The target was a PepSY domain-containing protein from Limosilactobacillus.

Target sequence: MTKKSFKKQAIHLFAVTVLTTSSLGGVVLATTPIASAATVSQSKIKIDEKTAVQKFNKQFKNVKIDEIQLETKGNKFVYEISGSDNQKEYSADVNAKSGKVTNAHSEPANNGEQKNHLNLDKLISRKKANQIAEKAAKKGQGQSWTLENENGTPVWEVEVVNGKKSTEVKINAQSKKVLNVEQDN

Starting binder sequence: QYQEYELDPNDPDDKAIIRTAKRLSRAQRRLEQLREAGDPDDAEEIDDLESLIELRQARLARRLARFEAAQ

This is the structural model for those sequences.
């Protein structure tokens, strides 16, 4: 398997994203200025990721979890959870305050994507990942948290926001080790 | 500006770019669906989606800038 074949896959994904926005002027992705936005208080996060997964699994029974993202949407925090079985990929949103499930949908499983399911029982929590990430970033507050497997390793990626600046911290979700810290200028 | 990127899905930073683009596309399609339906009960969801799209666009732009600088 060569590097070229993987590059073509990624190019198609990006092109599809741009075409779906073309009715509104198309090329916003590369030219959108980073605006200073007020951070949303983490106190609005009332349910943890384990509870969010339980809510997701009431909607989609016997579906294994592939990815958990928590981020701001308006002045709220919303989980976006993805999972799969042998037939389909499933996605839904879970409100981080109420636990309400919205935007539930599924599509046939796609053959090009490796699925390494998550087992939250052996991984550090979002709160612990947030503490580690905020310390590594030195300043700012966590505003986005993503848990998924990266090449077989479960990783928390945390976006720590300080004014107009963002620091992305990757943490091994088993060992707690900081894998990478990237700060924008 | 429309641009194609050569990304390695086995590279974790490149994979983060692919993930962000996929999520952005999904949010944009949902927003278009709500706008076409024209239901006034969707106004708050539309506003919330617009803010989420802005956030994901900014994240994608930052990650693409890092990719380009690393070339």
């Amino acid at each position: 398997m060569t590097k070229k074949s993987f590059k073509k896959q990624a190019i198609h994904l990006f092109a599809v994203t741009v075409l779906t926005t073309s009715s509104l002027g198309g090329v916003v992705l590369a030219t959108t200025p980073i605006a200073s936005a007020a951070t949303v208080s983490q106190s609005k996060i009332k349910i943890d990721e384990k509870t969010a997964v339980q809510k997701f699994n009431k909607q989609f029974k016997n579906v294994k979890i592939d990815e958990i993202q928590l981020e701001t949407k308006g002045n709220k925090f919303v989980y976006e959870i993805s999972g799969s079985d042998n037939q389909k990929e499933y996605s839904a949103d879970v409100n981080a305050k109420s636990g309400k499930v919205t935007n539930a949908h599924s599509e046939p499983a796609n053959n090009g994507e490796q699925k390494n399911h998550l087992n939250l029982d052996k991984l550090i929590s979002r709160k612990k990942a947030n503490q580690i990430a905020e310390k590594a970033a030195k300043k700012g507050q966590g505003q986005s948290w993503t848990l998924e497997n990266e090449n077989g390793t479960p990783v928390w990626e945390v976006e720590v926001v300080n004014g107009k600046k963002s620091t992305e911290v990757k943490i091994n979700a088993q060992s707690k080790k900081v894998l990478n810290v990237e700060q924008d200028n | 500006q429309y641009q194609e990127y050569e990304l390695d899905p086995n590279d974790p930073d490149d994979k983060a770019i692919i993930r962000t683009a996929k999520r952005l596309s999904r949010a944009q399609r949902r927003l278009e669906q709500l706008r076409e339906a024209g239901d006034p009960d969707d106004a708050e969801e539309i506003d919330d989606l617009e803010s989420l799209i802005e956030l994901r666009q900014a994240r994608l732009a930052r990650r693409l800038a890092r990719f380009e600088a690393a070339q």

Every structure and every outcome described here was computed by a model, and none has been checked at the bench.

The mutant carrying Q1H and L24S altered the binder's leading loop and the middle of its helix 1. Measured against the starting design, which served as the incumbent, it was a poorer predicted binder, and the incumbent stayed. Residue 1 had no steady contact with the target either as Gln or as His. Leu24 had only grazed the target's Leu29, and Ser24 lost even that as the pose shifted. Swapping a nonpolar side chain for a small polar one may have cost a little greasy contact, though so slight a touch explains the result only weakly.

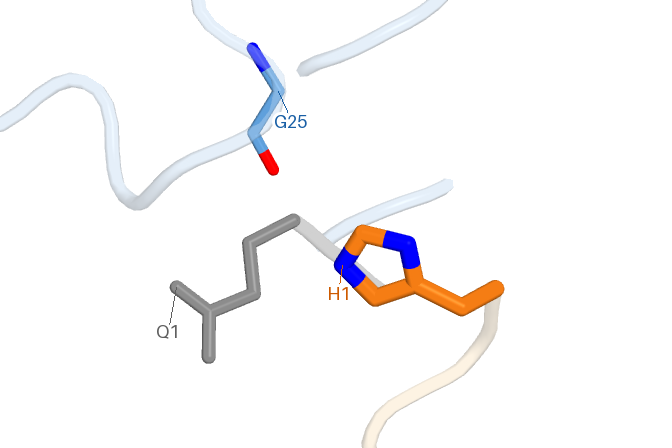
Close-up of Q1H near the target's Gly25, with the old binder laid onto the new pose; the old side chain is gray, the new one orange and the target's residue blue. Only one of the repeated predictions is pictured each time, with dashes for its possible hydrogen bonds; the text counts only contacts that most of the models share.

Next came Q3N and N10Y in the binder's loop, together with R66N near the end of helix 2. Computed binding went down, so the incumbent was kept. The loop actually gained: Asn3 paired backbone to backbone with the target's Ala15, Tyr10 made a backbone hydrogen bond to the target's Asn151, and the binder's Tyr2 and Glu4 settled against the target's Phe14. At the other end, Arg66 had formed salt bridges with the target's Glu168 and Glu182, while Asn66 kept just a hydrogen bond to Glu182. Arg62 also lost its salt bridge with the target's Asp184. The loss of positive charge beside acidic residues probably outweighed the gains in the loop.

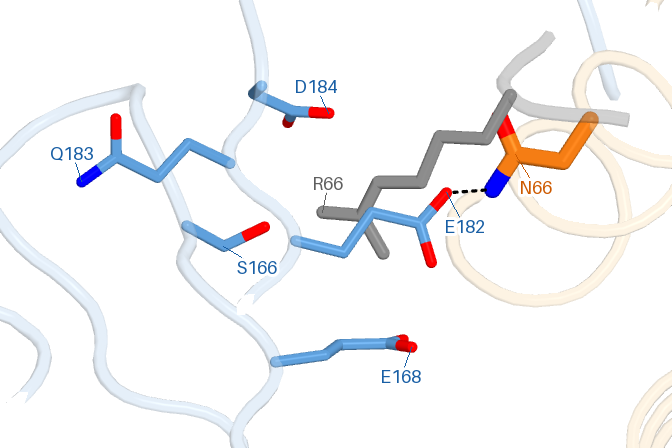
Close-up of R66N, with the target's Ser166, Glu168, Glu182, Gln183 and Asp184.

Another mutant combined Y2M in the loop with E44W in helix 2. This pair was predicted to be very harmful, and the incumbent held. In the incumbent, Tyr2 had no steady partner, whereas Glu44 formed a salt bridge with the target's Lys76. The model could not place the mutant reliably, so its new contacts cannot be read. Trp has no negative charge to offer a lysine, which may have contributed, but the two substitutions were not separated.

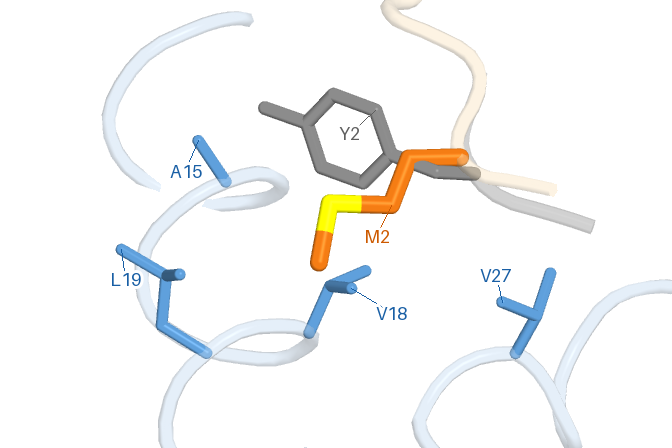
Close-up of Y2M, with the mutant laid onto the earlier design's pose and the target's Ala15, Val18, Leu19 and Val27 drawn.

Three substitutions followed: L7W and D8V in the loop, and D48H in helix 2. The mutant was a far poorer predicted binder than the incumbent, which remained the starting design. Leu7 and Asp8 had made no steady contact with the target. Asp48 had, resting on Lys73 and Gly74 and forming a salt bridge with Lys76. No trustworthy placement emerged for the mutant. Giving up an acidic side chain between two target lysines is a plausible part of the cost.

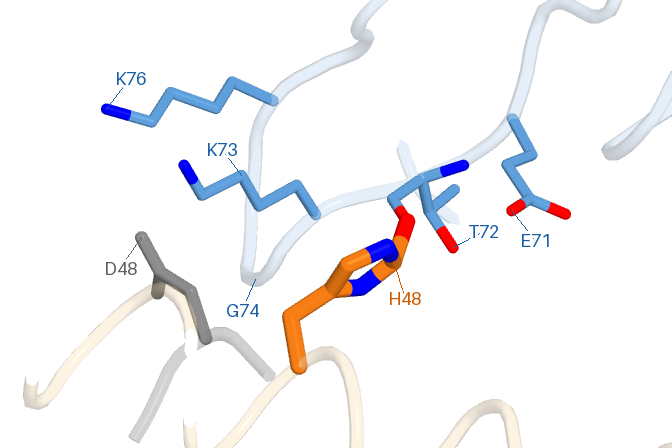
Close-up of D48H, with the target's Glu71, Thr72, Lys73, Gly74 and Lys76.

The same two regions were altered again with L7F and D48Q. Computed binding fell steeply once more, and the incumbent was unchanged. Gln is closer in character to Asp than His is, being polar and able to hydrogen-bond, but it is neutral and cannot form the salt bridge to the target's Lys76. That fits the idea that charge matters at position 48. The doubt is that residue 7 also changed in both mutants, and here too the modelled pose was unreliable.

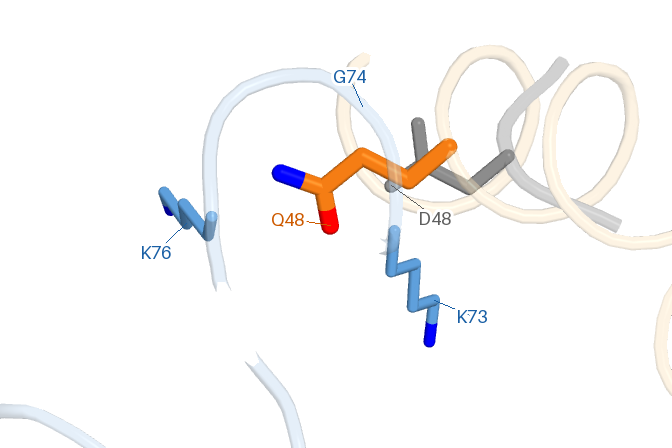
Close-up of D48Q, with the target's Lys73, Gly74 and Lys76.

D14E and K15R, neighbors near the start of helix 1, were then joined by E54A in helix 2. The trio was predicted to be helpful, and this mutant became the incumbent. Residues 14 and 54 lacked steady target contacts before and after. Lys15 had only brushed the target's Asn149; Arg15 formed a salt bridge with Glu148 and a hydrogen bond to the backbone of Asn149. The pose also shifted, bringing the binder's Pro9 against the target's Glu113. Arg can make several polar contacts at once, which may be why it suited this spot, although the gain belongs to the set.

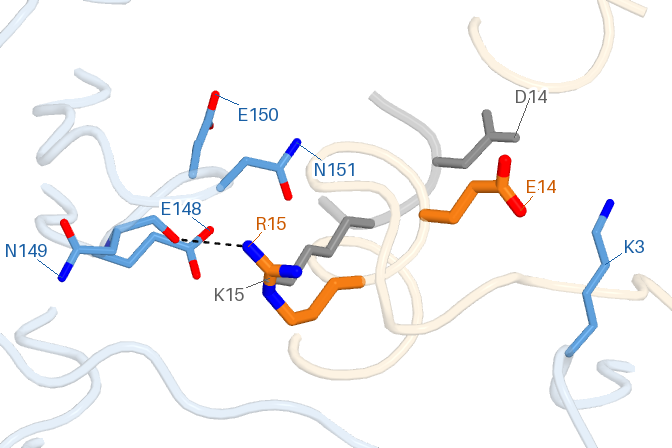
Close-up of K15R and D14E, with the target's Lys3, Glu148, Asn149, Glu150 and Asn151.

On that new background, E4Y in the loop was paired with R26H in helix 1. Computed binding was essentially unchanged, and the substitutions were not carried forward. Tyr4 packed against the target's Ala10 and His12, where Glu4 had made no steady contact. His26 kept the hydrogen bond and packing with the target's His105 but lost Arg26's salt bridge to Glu80. Elsewhere, Lys22 picked up a salt bridge with the target's Glu89. Gains and losses may simply have offset each other.

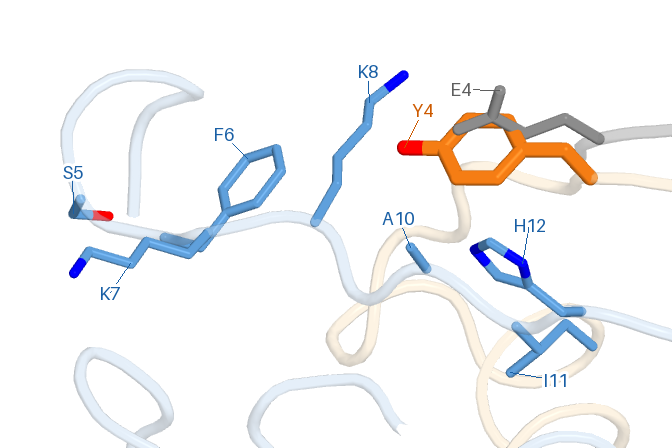
Close-up of E4Y, with the target's Ser5, Phe6, Lys7, Lys8, Ala10, Ile11 and His12.

R30I, toward the end of helix 1, was tested with E68D, near the end of helix 2. The mutant was a better predicted binder and became the incumbent. Its contacts say little about why: residue 30 just grazed the target's Asn103 both as Arg and as Ile, and residue 68 had no steady contact in either form. At most, Arg30's charge had no acidic partner there, so losing it may have cost little.

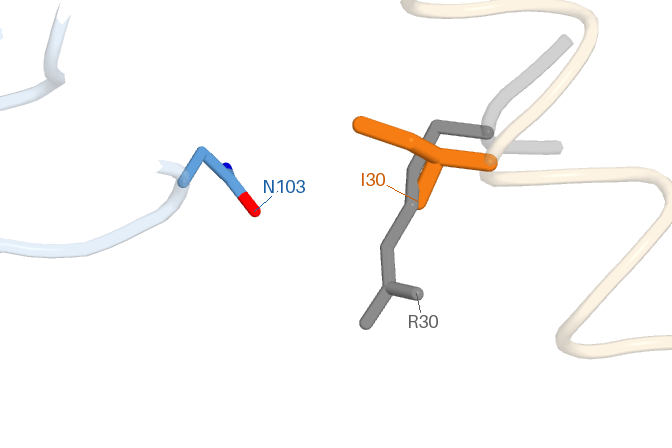
Close-up of R30I, with the target's Asn103.

R23K in helix 1 came with L52K and L55R in helix 2. Together they were predicted to be severely harmful, leaving the incumbent in place. Arg23 had formed salt bridges with the target's Glu67 and Glu80. Leu52 had packed on Glu71 and Lys73, and Leu55 on Glu71. The mutant had no dependable pose, so its contacts are unknown. Replacing two nonpolar side chains with charged ones probably disturbed a snug patch, but the share owed to Lys23 cannot be told.

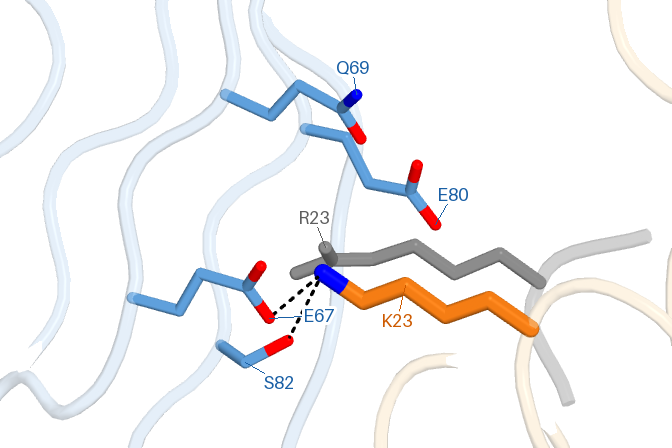
Close-up of R23K, with the target's Glu67, Gln69, Glu80 and Ser82.

The loop substitution E4L was then combined with A58P in the middle of helix 2. Computed binding dropped sharply, and the incumbent survived. Leu4 gained packing on the target's Phe14, and Glu14, Ala21 and Leu24 also found new nonpolar neighbors as the pose moved. Against that, Asn10 lost hydrogen bonds to the backbone of the target's Gly112 and Gln114, Asp13 lost its salt bridge with Lys170, and residue 58 lost a light touch on Ile34. Proline fits poorly inside a helix, a likely reason for the damage.

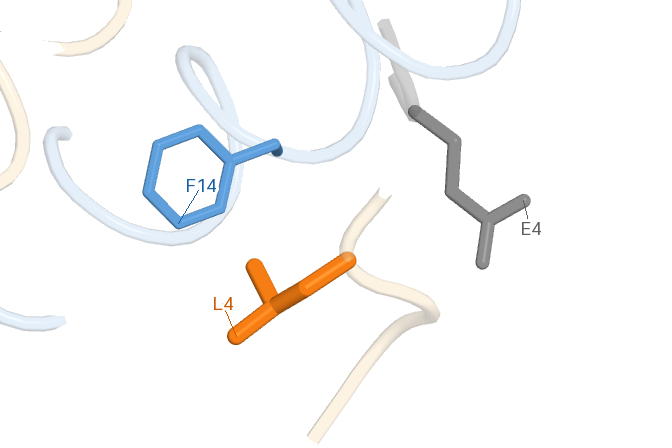
Close-up of E4L, with the old binder laid onto the new pose and the target's Phe14 drawn.

E32R and R35K, at the end of helix 1, were joined by R56L in helix 2. This mutant was predicted to be helpful and became the incumbent. Residues 32 and 35 had no steady target contacts in either form. Arg56 had formed salt bridges with the target's Glu71 and Glu80, whereas Leu56 barely met Glu71. In the shifted pose, Arg19 gained a salt bridge with Glu157 and packing on Thr146, and Asn10 exchanged its two side-chain hydrogen bonds for a backbone one to Asn151. The new contacts made by Arg19 may have offset the lost charge pairs.

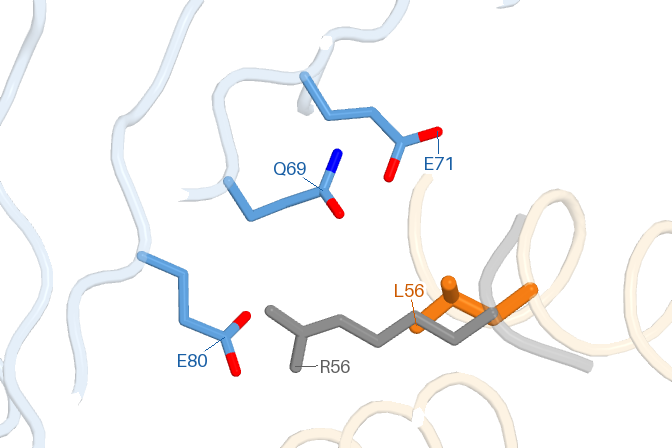
Close-up of R56L, with the target's Gln69, Glu71 and Glu80.

Helix 2 alone was altered by L49N, L60I and R66Q. The result was a poorer predicted binder, so nothing was carried forward. Asn49 only skimmed the target's Lys73, on which Leu49 had packed. Ile60 gained packing on Val16. Gln66 lost the salt bridges to Glu168 and Glu182 and merely brushed the latter. As with Asn66 earlier, a neutral side chain could not replace Arg's charge, a probable contributor to the decline.

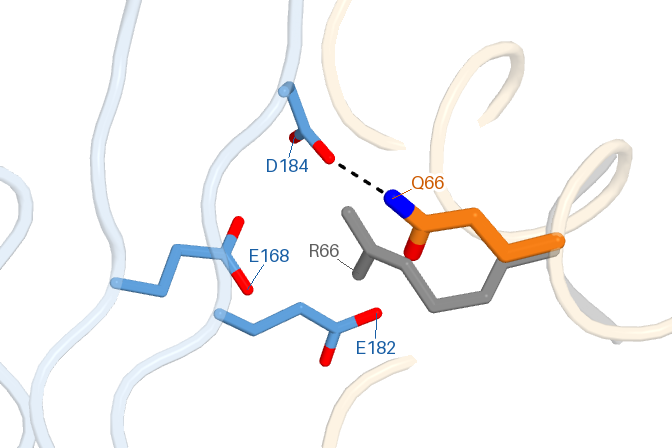
Close-up of R66Q, with the target's Glu168, Glu182 and Asp184.

I30R restored the original residue in helix 1, alongside a return of A58P in helix 2. Computed binding went down drastically, and the incumbent stood. Ile30 had packed on the target's Asn103 and Ala58 on Pro33; neither replacement kept a steady contact. Arg26 lost its packing on Glu80 and its hydrogen bond to Ser91, while Asp13 regained a salt bridge with Lys170. Proline's poor fit within a helix is again the simplest suspect, though Arg30 may have added to the harm.

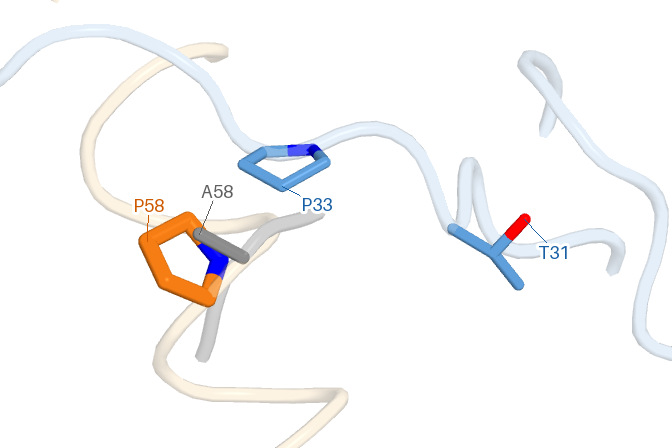
Close-up of A58P, with the target's Thr31 and Pro33.

R26K in helix 1 was grouped with E44M and R62H in helix 2. The mutant was a far poorer predicted binder, and the incumbent was retained. Lys26 kept the salt bridges to the target's Glu80 and Asp93 but lost the hydrogen bonds to Ser91 and to the backbone of Asn103. Met44 gave up the salt bridge with Lys76. His62 still met Asp184 but lost the salt bridge to Glu159. Polar and charged pairings thinned at all three positions, which probably hurt in combination.

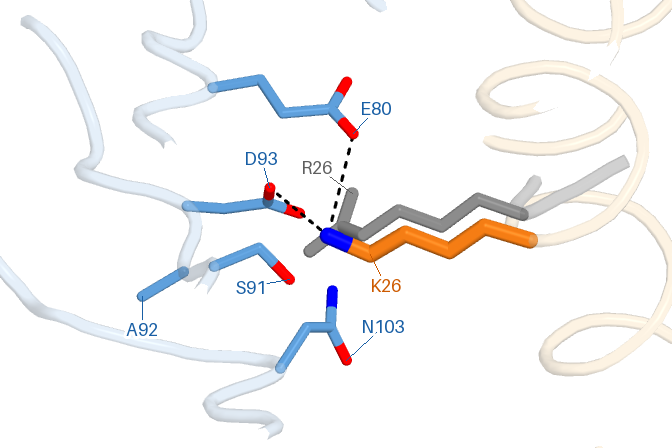
Close-up of R26K, with the target's Glu80, Ser91, Ala92, Asp93 and Asn103.

Finally, R15K and R29A both changed helix 1. They were predicted to be strongly harmful together, and the incumbent was not replaced. Lys15 only grazed the target's Glu113, Gln114 and Glu148, without Arg15's salt bridge to Glu148. Ala29 lost the packing on His105. The pose shifted, adding backbone pairings at Gln1 and Gln3 but removing Asn10's bond to Asn151. Ala's small side chain probably left a contact unfilled, while Lys, despite its charge, did not hold Arg's place.

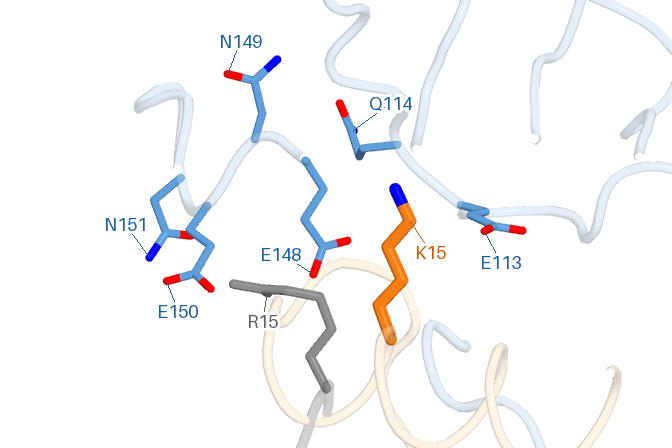
Close-up of R15K, with the target's Glu113, Gln114, Glu148, Asn149, Glu150 and Asn151.

The overall best was therefore the mutant that introduced E32R, R35K and R56L, which also carried D14E, K15R, E54A, R30I and E68D. It was a far better predicted binder than the starting design.

Best binder sequence: QYQEYELDPNDPDERAIIRTAKRLSRAQRILRQLKEAGDPDDAEEIDDLESLIALLQARLARRLARFDAAQ

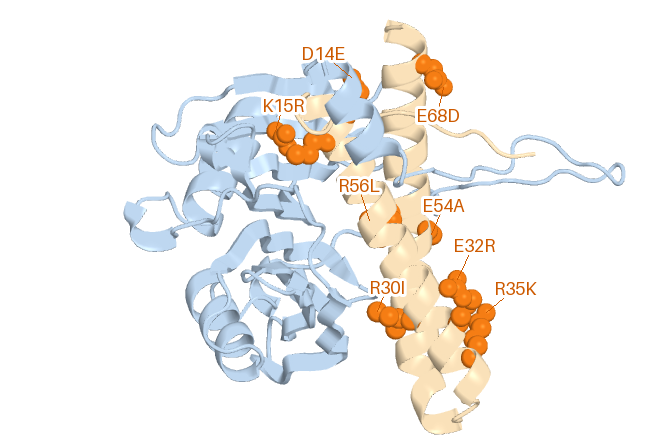
The whole final complex, with the target pale blue, the binder pale orange and the side chains that differ from the start shown as orange spheres.

The predictions favor a binder that answers this target's charges. Along helix 1, Arg15, Arg19, Arg23 and Arg26 face mainly acidic residues, and Arg59, Arg62, Arg63 and Arg66 do so along helix 2. Arg looks preferable to Lys at 15, and perhaps at 26, though His26 was tolerated in one earlier background. Asn and Gln both appeared in poorer mutants at 66. Not every arginine is needed: Leu56 and Ile30 belonged to mutants predicted to be helpful.

Near the target's Lys73 and Lys76, the model favors acidic side chains at 44, 45 and 48, with Leu49, Leu52 and Leu55 supplying nonpolar packing alongside. Neutral replacements at 44 and 48, and polar or charged ones at those leucines, are best avoided. So is proline at 58, where the helix and the small Ala58 seem worth keeping. Most of these substitutions were tested in company, so they are leanings rather than isolated effects.